Engineer: The target is the transcriptional coactivator p15 (PC4) C-terminal domain-containing protein from Stenotrophomonas.

Target sequence: MFEYQDWTFNANGRTLVARVELDGDGGGTINRYRLTPGPAQSGLCIKVASQEEAAKRLETEVEKLLGPEW

Starting antibody Fv: VH: EVQLVQSGAEVKKPGASVKVSCKASGYTFTNHDMHWVRQAPGQGLEWIGGIVPVTGSAKYRQKFQGRVTMTADTSTSTVYMELSSLRSEDTAVYYCAREFDSDISLYFHEPLDVWGQGTLVTVSS VL: DVQVTQSPSSLSASVGDRVTITCRSSQSPNPSNGLGSLSWYLHKPGKAPQLLIYEASYRFSGVPDRFSGSGSGTDFTLTISSLQPEDFATYYCMQDSQMNGTFGQGTKVEIK

Structure prediction before any mutation:
């Protein structure tokens, strides 16, 4: 069974929202995110085991776009 | 310039299957979910299901679970919907429709901004 | 599951009339389960549906400003300030949740 949910994180004083296809074990696959204010990316297929892992992984994705001092 | 072009009308017997295609152009195919909606004669719009093309994951309304399959072919930017064990009440116009990706409603709102022209499927004995 | 009820189911009106259609949802928008606000569609026989309003009150690109949407929580309204000949159609509201849409039953706007 496939379900998805928005996961929201605070990252460097900004709001980061990810759409995640849930795996039923606390993780899932991130298919898009939005940083507010900031960039958004769609068409993603990033597997994560938890919300904590999702937050760390997405900070890495944002760093790729904005640099490490974002 | 964003377009969804569907395959042509079908006439089927009860118990058969039908597979309708929806070819997308004018946008990045994997960035938008695709939904299927139908309208039977004299009835309102009915959501059938949807697919996330980037992952291939699909979700269906419970009444169609077990009879419907949605697939995406990213190499041709095409979504397919197959409905099996057809009944006369499945006679309808079937639409594919793209999820709107707006800055305002990215995670709460999935309006359907671009629709295919519709495919009439007639199921008759 | 979300229930969506439109009112009225049909109405008759003349060109130039103000038309109001209401939609009630059984649930308010909720970020934790992805339940979105309401959208409005126009549908004419033989044509594909067209998006008019999203997020309750935002006009989609190219939609004339005589169409407006309002509402919050569970109660929503589509208003056509001055009905035009091309506006005779059936109107649907829809509330979505993540990959699951629920349409109202529709409101047919007919020429008087």
């Amino acid at each position: 069974m496939f379900e998805y949910q928005d996961w929201t994180f605070n990252a460097n004083g900004r709001t980061l929202v990810a759409r995640v296809e849930l795996d039923g074990d606390g993780g899932g696959t991130i298919n898009r995110y939005r940083l507010t204010p900031g960039p958004a990316q769609s068409g993603l297929c990033i597997k994560v085991a938890s919300q904590e892992e999702a937050a760390k992984r997405l900070e890495t994705e944002v760093e790729k776009l904005l640099g490490p001092e974002w | 310039e964003v377009q969804l072009v569907q395959s042509g009308a079908e006439v089927k017997k009860p118990g058969a299957s039908v597979k309708v295609s929806c070819k997308a152009s004018g946008y990045t195919f994997t960035n938008h979910d695709m939904h299927w909606v139908r309208q039977a004669p004299g009835q309102g719009l009915e959501w059938i299901g949807g697919i996330v093309p980037v992952t291939g994951s699909a979700k269906y309304r419970q009444k169609f679970q077990g009879r419907v399959t949605m697939t995406a072919d990213t190499s041709t930017s095409t979504v397919y919907m197959e409905l099996s064990s057809l009944r006369s009440e499945d006679t309808a116009v079937y639409y594919c429709a793209r999820e709107f990706d707006s800055d305002i409603s990215l995670y709460f709102h999935e309006p359907l901004d671009v629709w295919g022209q519709g495919t009439l499927v007639t199921v008759s004995s | 599951d979300v229930q969506v009820t439109q009112s009225p189911s049909s109405l008759s009106a003349s060109v130039g009339d103000r038309v109001t259609i209401t939609c009630r949802s059984s649930q308010s928008p909720n970020p934790s389960n992805g339940l979105g606000s309401l959208s409005w569609y126009l549908h004419k026989p033989g044509k594909a549906p067209q998006l008019l309003i999203y997020e309750a009150s935002y006009r989609f690109s190219g939609v004339p400003d005589r169409f407006s949407g309002s509402g919050s929580g569970t109660d929503f309204t589509l208003t056509i300030s001055s009905l035009q000949p091309e506006d005779f159609a059936t109107y649907y509201c829809m509330q979505d949740s993540q990959m699951n849409g629920t349409f109202g039953q529709g409101t047919k706007v007919e020429i008087k």

Analyst: Every structure and outcome discussed here is a computed prediction rather than a measurement.

Engineer: Numbering each chain sequentially, what does heavy T55E in CDR-H2 do?

Analyst: It ranks far lower than the starting design, which remains the running best. Heavy Thr55 rests against target Glu21 and hydrogen-bonds to it. The variant has no reliably predicted pose, but repulsion between neighbouring carboxylates is a plausible cause.

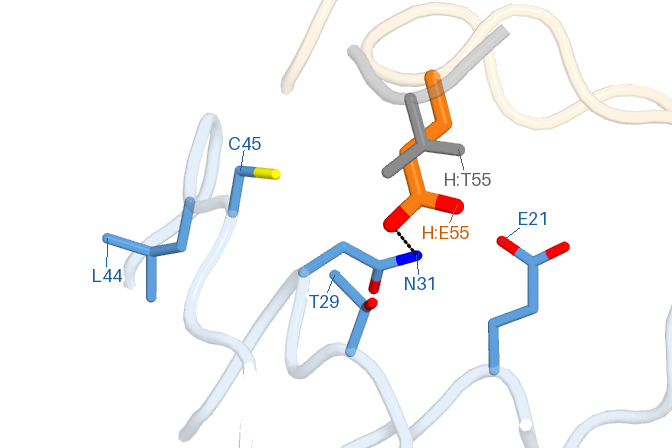
Heavy T55E near target Glu21, Thr29 and Cys45, with the old side chain gray, the new one orange and target residues blue. Throughout, dashed lines are the polar contacts of just the one model drawn; the text counts only contacts that most of the models share.

Engineer: What about heavy L106E in CDR-H3?

Analyst: This variant ranks far higher and becomes the running best. Heavy Leu106 only grazes target Arg34, and the glutamate only grazes target Val17 and Thr36. Elsewhere, heavy Asp33 gains a hydrogen bond to target Tyr4. An acid may suit this arginine-bearing surface better than a hydrophobic group with little to cover, though such light contacts hardly explain so large a gain.

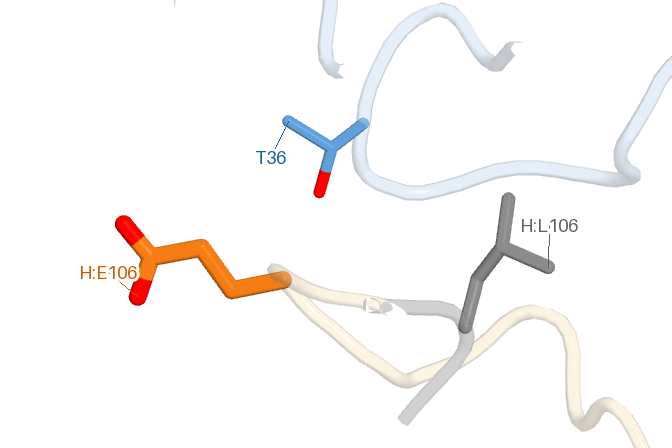
Heavy L106E beside target Thr36.

Engineer: With heavy Glu106 carried forward, how does heavy D33I/light Q98Y fare?

Analyst: It ranks far lower. In CDR-H1, heavy Asp33 hydrogen-bonds to target Tyr4 and forms a salt bridge with target Arg32, whereas isoleucine holds no lasting contact. Heavy Val52 also loses target Phe2. Light position 98, in CDR-L3, lies against target Tyr4 either way. The missing acid is the likelier cause, but the pair does not isolate it.

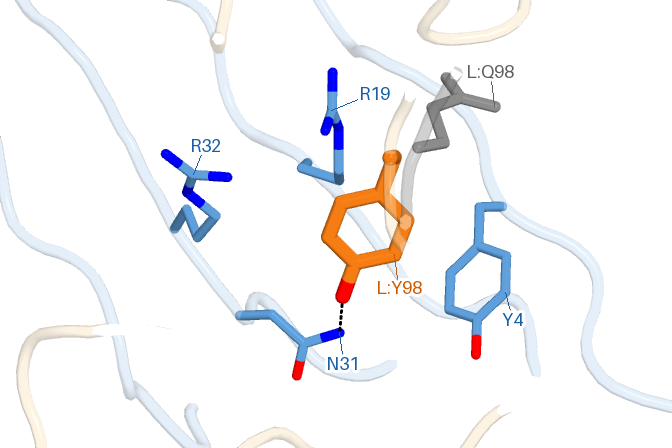
Light Q98Y with target Tyr4, Arg19, Asn31 and Arg32.

Engineer: And heavy F108E in CDR-H3?

Analyst: That also ranks far lower. Heavy Phe108 lies across the target's strands, touching Asp6, Val17 through Arg19 and Arg32 through Arg34, while its backbone hydrogen-bonds to target Asp6 and Arg19. The variant cannot be placed with confidence. Despite the nearby arginines, a carboxylate probably cannot replace the ring's broad nonpolar surface.

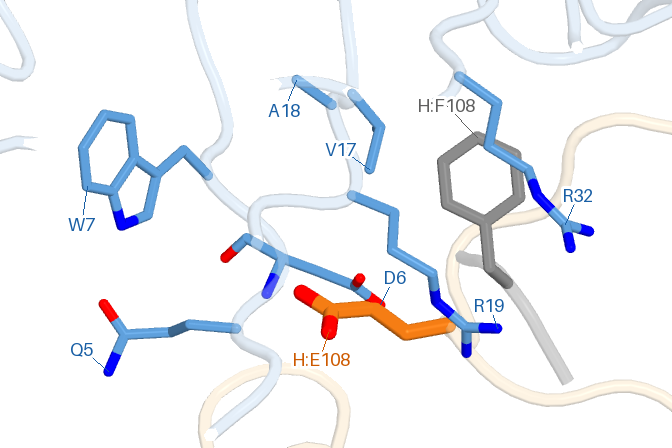
Heavy F108E with target Asp6, Val17, Arg19 and Arg32.

Engineer: What happens next door, with heavy Y107F?

Analyst: It ranks about level with the running best, so tyrosine stays. Heavy Tyr107 leans on target Asp6, while phenylalanine meets target Val17 and makes a backbone hydrogen bond to target Arg34. Heavy Ser102 loses its own backbone bond to that arginine. The hydroxyl appears dispensable.

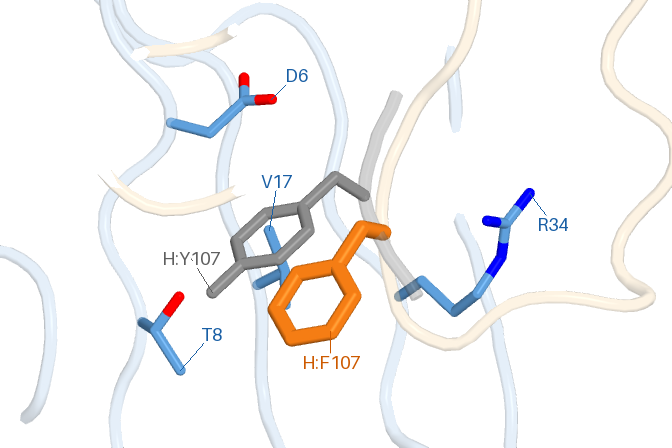
Heavy Y107F with target Asp6, Val17 and Arg34.

Engineer: How does heavy S57R in CDR-H2 compare?

Analyst: The ranking is essentially unchanged, and serine stays. Heavy Ser57 touches target Phe2 and hydrogen-bonds to target Glu21. Arginine contacts both, forming a salt bridge with the glutamate, and heavy Glu106 gains a backbone hydrogen bond to target Thr36. However, heavy Val52 loses target Phe2 and heavy Lys59 loses target Met1, which may cancel the gains.

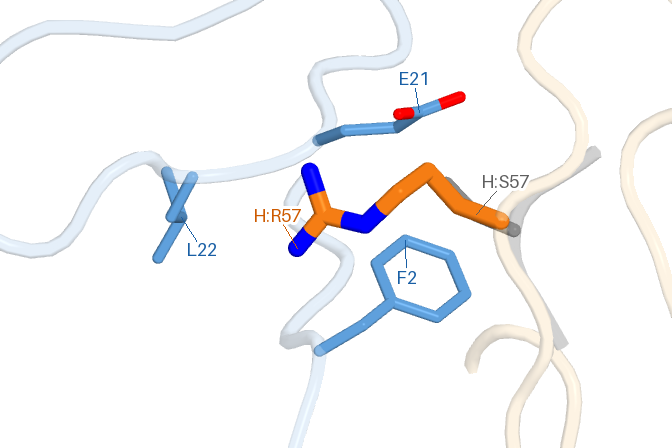
Heavy S57R with target Phe2, Glu21 and Leu22.

Engineer: And heavy S57I/A58Y in the same loop?

Analyst: The pair ranks far lower. In the running best, heavy Ser57 bonds to target Glu21, and heavy Ala58 just brushes target Met1 and Phe2. Isoleucine cannot make that side-chain hydrogen bond, and tyrosine may crowd the target's N-terminus. Without a dependable pose for the variant, both explanations are tentative.

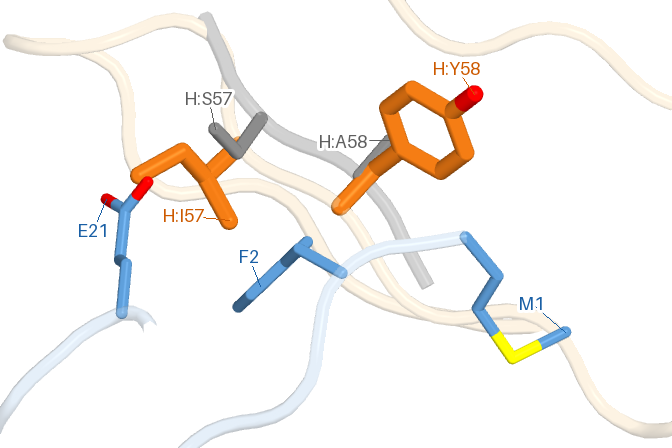
Heavy S57I/A58Y with target Met1, Phe2 and Glu21.

Engineer: What does heavy V52I, also in CDR-H2, change?

Analyst: It ranks lower. Both side chains sit against target Phe2 and Tyr4, but that tyrosine loses its hydrogen bond with heavy Asp33 and bonds instead to heavy Glu110 and the backbone of light Met99. The extra bulk seems to rearrange the surrounding polar contacts unfavorably.

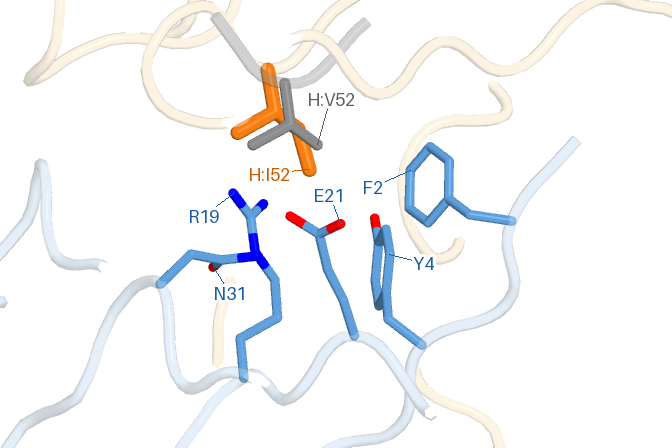
Heavy V52I with target Phe2, Tyr4 and Asn31.

Engineer: How about heavy D101Y in CDR-H3?

Analyst: It ranks about the same and is not kept. Heavy Asp101 forms a salt bridge with target Arg34, whereas tyrosine lies against target Arg32 and hydrogen-bonds to it. Exchanging one arginine partner for another looks like an even trade.

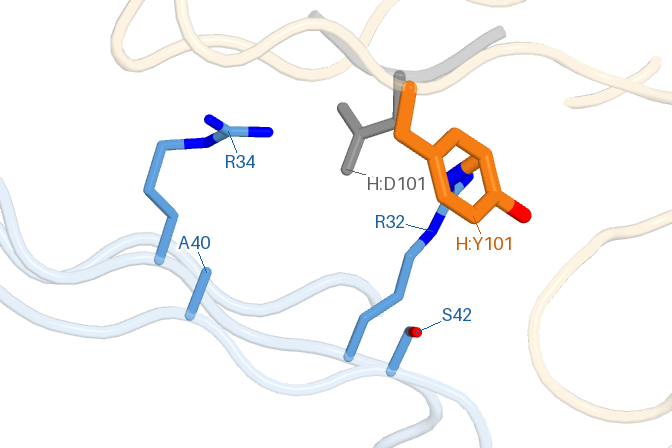
Heavy D101Y with target Arg32 and Arg34.

Engineer: Where does heavy S57W/K59R land?

Analyst: Far lower than the running best. Heavy Ser57 and Lys59 both contact target Phe2, with the serine also bonding to target Glu21 and the lysine reaching target Met1. No trustworthy pose emerges for the variant. A rigid indole may fit poorly where flexible arginine is tolerated, though heavy K59R could also contribute.

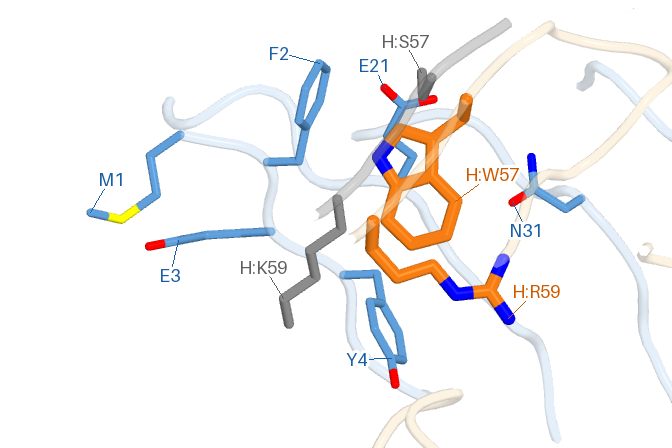
Heavy S57W/K59R with target Met1, Phe2 and Glu21.

Engineer: What is the effect of heavy F108Y?

Analyst: The variant ranks lower. Tyrosine keeps contact with target Val17 through Arg19 and Arg32, and hydrogen-bonds to the backbone of target Arg34. It gives up phenylalanine's packing against target Asp6, Tyr33 and Arg34, along with the backbone bonds to target Asp6 and Arg19. Accommodating the hydroxyl probably shifts the ring out of a snug fit.

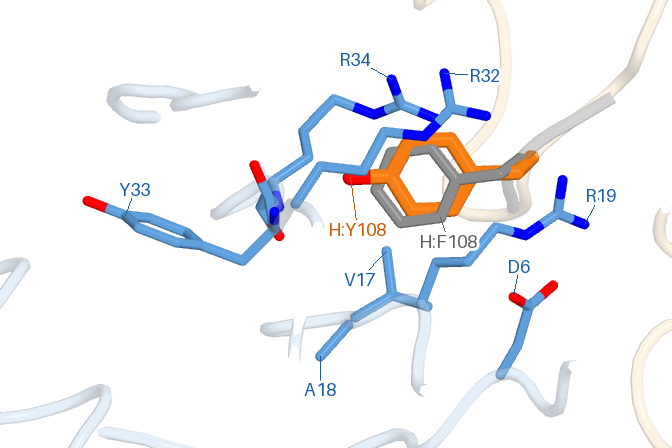
Heavy F108Y with target Val17, Arg19, Arg32 and Arg34.

Engineer: And heavy T55K/D103Q, spanning CDR-H2 and CDR-H3?

Analyst: Together they rank lower. Heavy Lys55 replaces threonine's hydrogen bond to target Glu21 with a salt bridge and also bonds to target Thr29. Heavy Asp103 nestles against target Gly38 and Pro39, bonding to the glycine backbone to backbone, but glutamine contacts target Arg34 instead. Heavy Ser102 loses its backbone bond to that arginine. The CDR-H3 losses may outweigh the new charge pair.

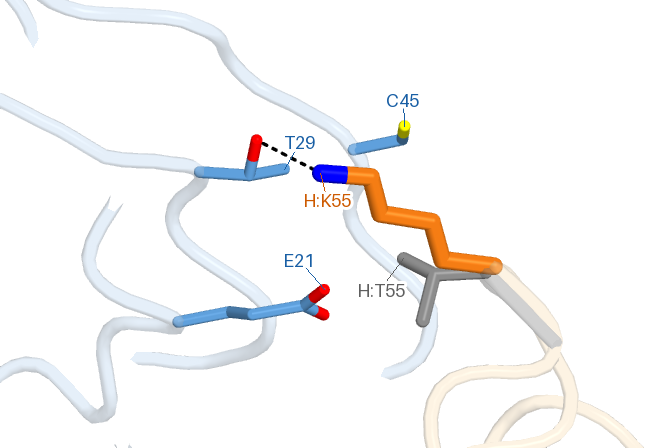
Heavy T55K with target Glu21, Thr29 and Cys45.

Engineer: What comes of heavy V52W/E110D?

Analyst: This pair ranks lower too. Heavy Trp52 keeps valine's contact with target Tyr4 but exchanges target Phe2 for Glu21 and Asn31. In CDR-H3, either acid at heavy position 110 forms a salt bridge with target Arg19, although heavy Glu99 loses its bridge to that residue. The larger ring, the shorter acid or both could be responsible.

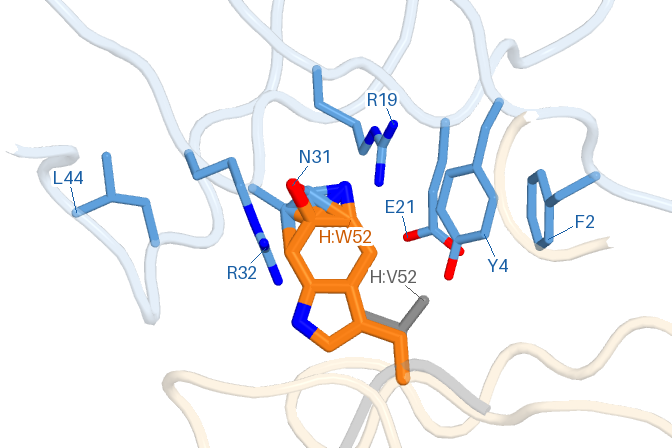
Heavy V52W with target Phe2, Tyr4, Glu21 and Asn31.

Engineer: How does heavy N31D/S57G do?

Analyst: It ranks far lower. Heavy position 31, in CDR-H1, touches target Ser42 with either residue. Heavy Gly57 lacks serine's hydrogen bond and scarcely reaches target Phe2 and Glu21. Heavy Val52, heavy Lys59 and light Gln98 also lose target Phe2, Met1 and Tyr4, respectively. This suggests that glycine loosens CDR-H2, though the added acid cannot be ruled out.

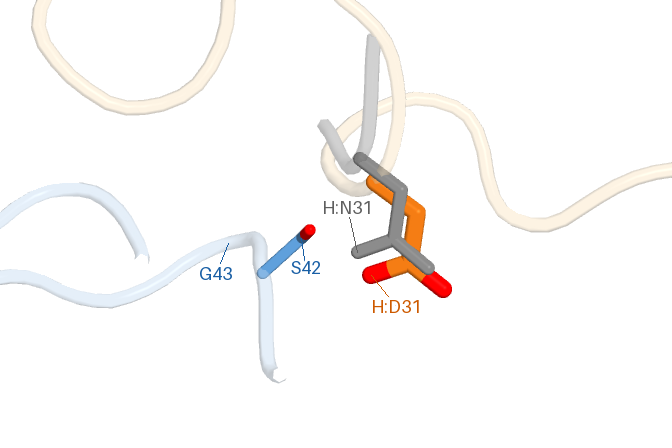
Heavy N31D with target Ser42 and Gly43.

Engineer: What about heavy V52T/H109Y?

Analyst: It ranks higher, and both substitutions join the running best. Threonine is close to valine in size but carries a hydroxyl. Heavy Thr52 hydrogen-bonds to target Tyr4 and touches target Asn31 in place of Phe2. In CDR-H3, heavy His109 skims target Arg19, while tyrosine has no persistent contact.

Nearby, heavy Thr55 gains target Cys45, and heavy Ser57 settles against target Glu21 and adds a backbone bond to target Tyr4. Heavy Asp33 loses its bond to that tyrosine, and heavy Lys59 leaves target Met1 and Phe2. The contacts point toward threonine, but neither substitution appears alone.

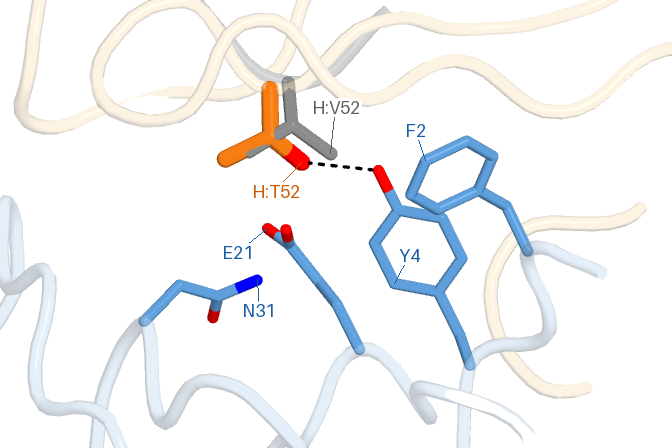
Heavy V52T with target Phe2, Tyr4, Glu21 and Asn31.

Engineer: On that background, what does heavy P111R in CDR-H3 do?

Analyst: The variant ranks higher and becomes the running best. Neither proline nor arginine steadily touches the target, so direct contacts do not explain it. Heavy Lys59 regains target Met1, while heavy Asp103 gains a backbone bond with target Gly38 and contact with target Pro39. Removing proline's constraint may let the loop settle differently.

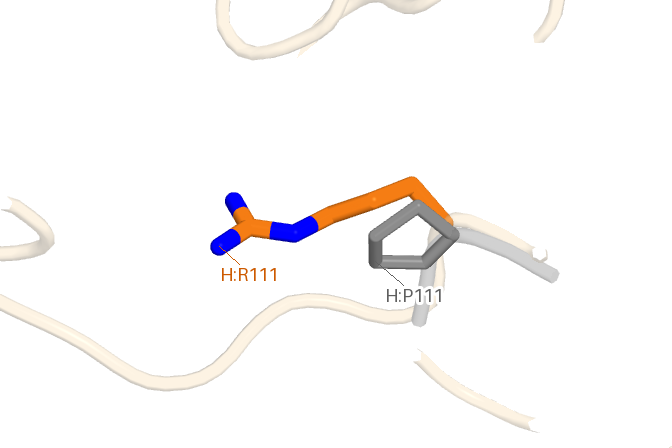
Heavy P111R, with no target residue close enough to draw.

Engineer: And heavy D33E/T52I?

Analyst: It ranks lower and is dropped. Heavy Glu33 trades aspartate's salt bridge with target Arg32 for one with target Arg19 and hydrogen-bonds to target Tyr4, while the backbone of heavy Asn31 picks up target Arg32. Heavy Ile52 touches target Phe2, Tyr4, Glu21 and Asn31 but lacks threonine's bond to the tyrosine. Heavy Thr55 loses target Cys45, and heavy Ser57 loses its backbone bond to target Tyr4 and its packing against target Glu21. As with heavy V52I, bulk may be the trouble, though the longer acid could share the blame.

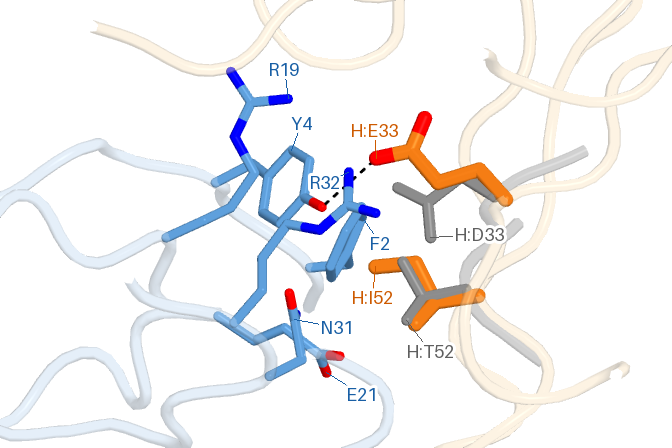
Heavy D33E/T52I with target Tyr4, Arg19, Glu21 and Arg32.

Engineer: Which design is best overall?

Analyst: Heavy V52T/L106E/H109Y/P111R, which ranks far higher than the start and has a confidently predicted interface.

Its sequence is: VH: EVQLVQSGAEVKKPGASVKVSCKASGYTFTNHDMHWVRQAPGQGLEWIGGITPVTGSAKYRQKFQGRVTMTADTSTSTVYMELSSLRSEDTAVYYCAREFDSDISEYFYERLDVWGQGTLVTVSS VL: DVQVTQSPSSLSASVGDRVTITCRSSQSPNPSNGLGSLSWYLHKPGKAPQLLIYEASYRFSGVPDRFSGSGSGTDFTLTISSLQPEDFATYYCMQDSQMNGTFGQGTKVEIK

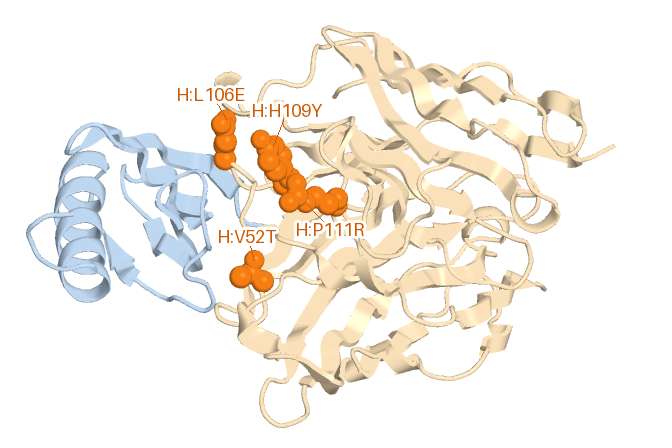
The whole final complex, with the target pale blue, the binder pale orange and side chains that differ from the start as orange spheres.

Engineer: What does this target want from a binder?

Analyst: The predictions favor phenylalanine at heavy position 108, spread across the target's strands, with acids meeting the nearby arginines. Heavy Asp33 and Glu99 pair with target Arg32, heavy Glu110 with target Arg19, and heavy Asp101 with target Arg34, although tyrosine does about as well at heavy 101. They also favor heavy Glu106 and Arg111, in a CDR-H3 whose backbone bonds to target Arg34, Thr36 and Gly38. Heavy position 107 accepts tyrosine or phenylalanine.

In CDR-H2, the favored design places small hydroxyl-bearing residues, heavy Thr52, Thr55 and Ser57, against target Tyr4 and Glu21. The predictions argue against glutamate at heavy 55, glutamate or tyrosine at heavy 108, and added bulk at heavy 52. Less certainly, because the evidence comes from pairs, they discourage replacing heavy Asp33 or Asp103, or giving heavy 57 a residue that gives up the polar link to target Glu21.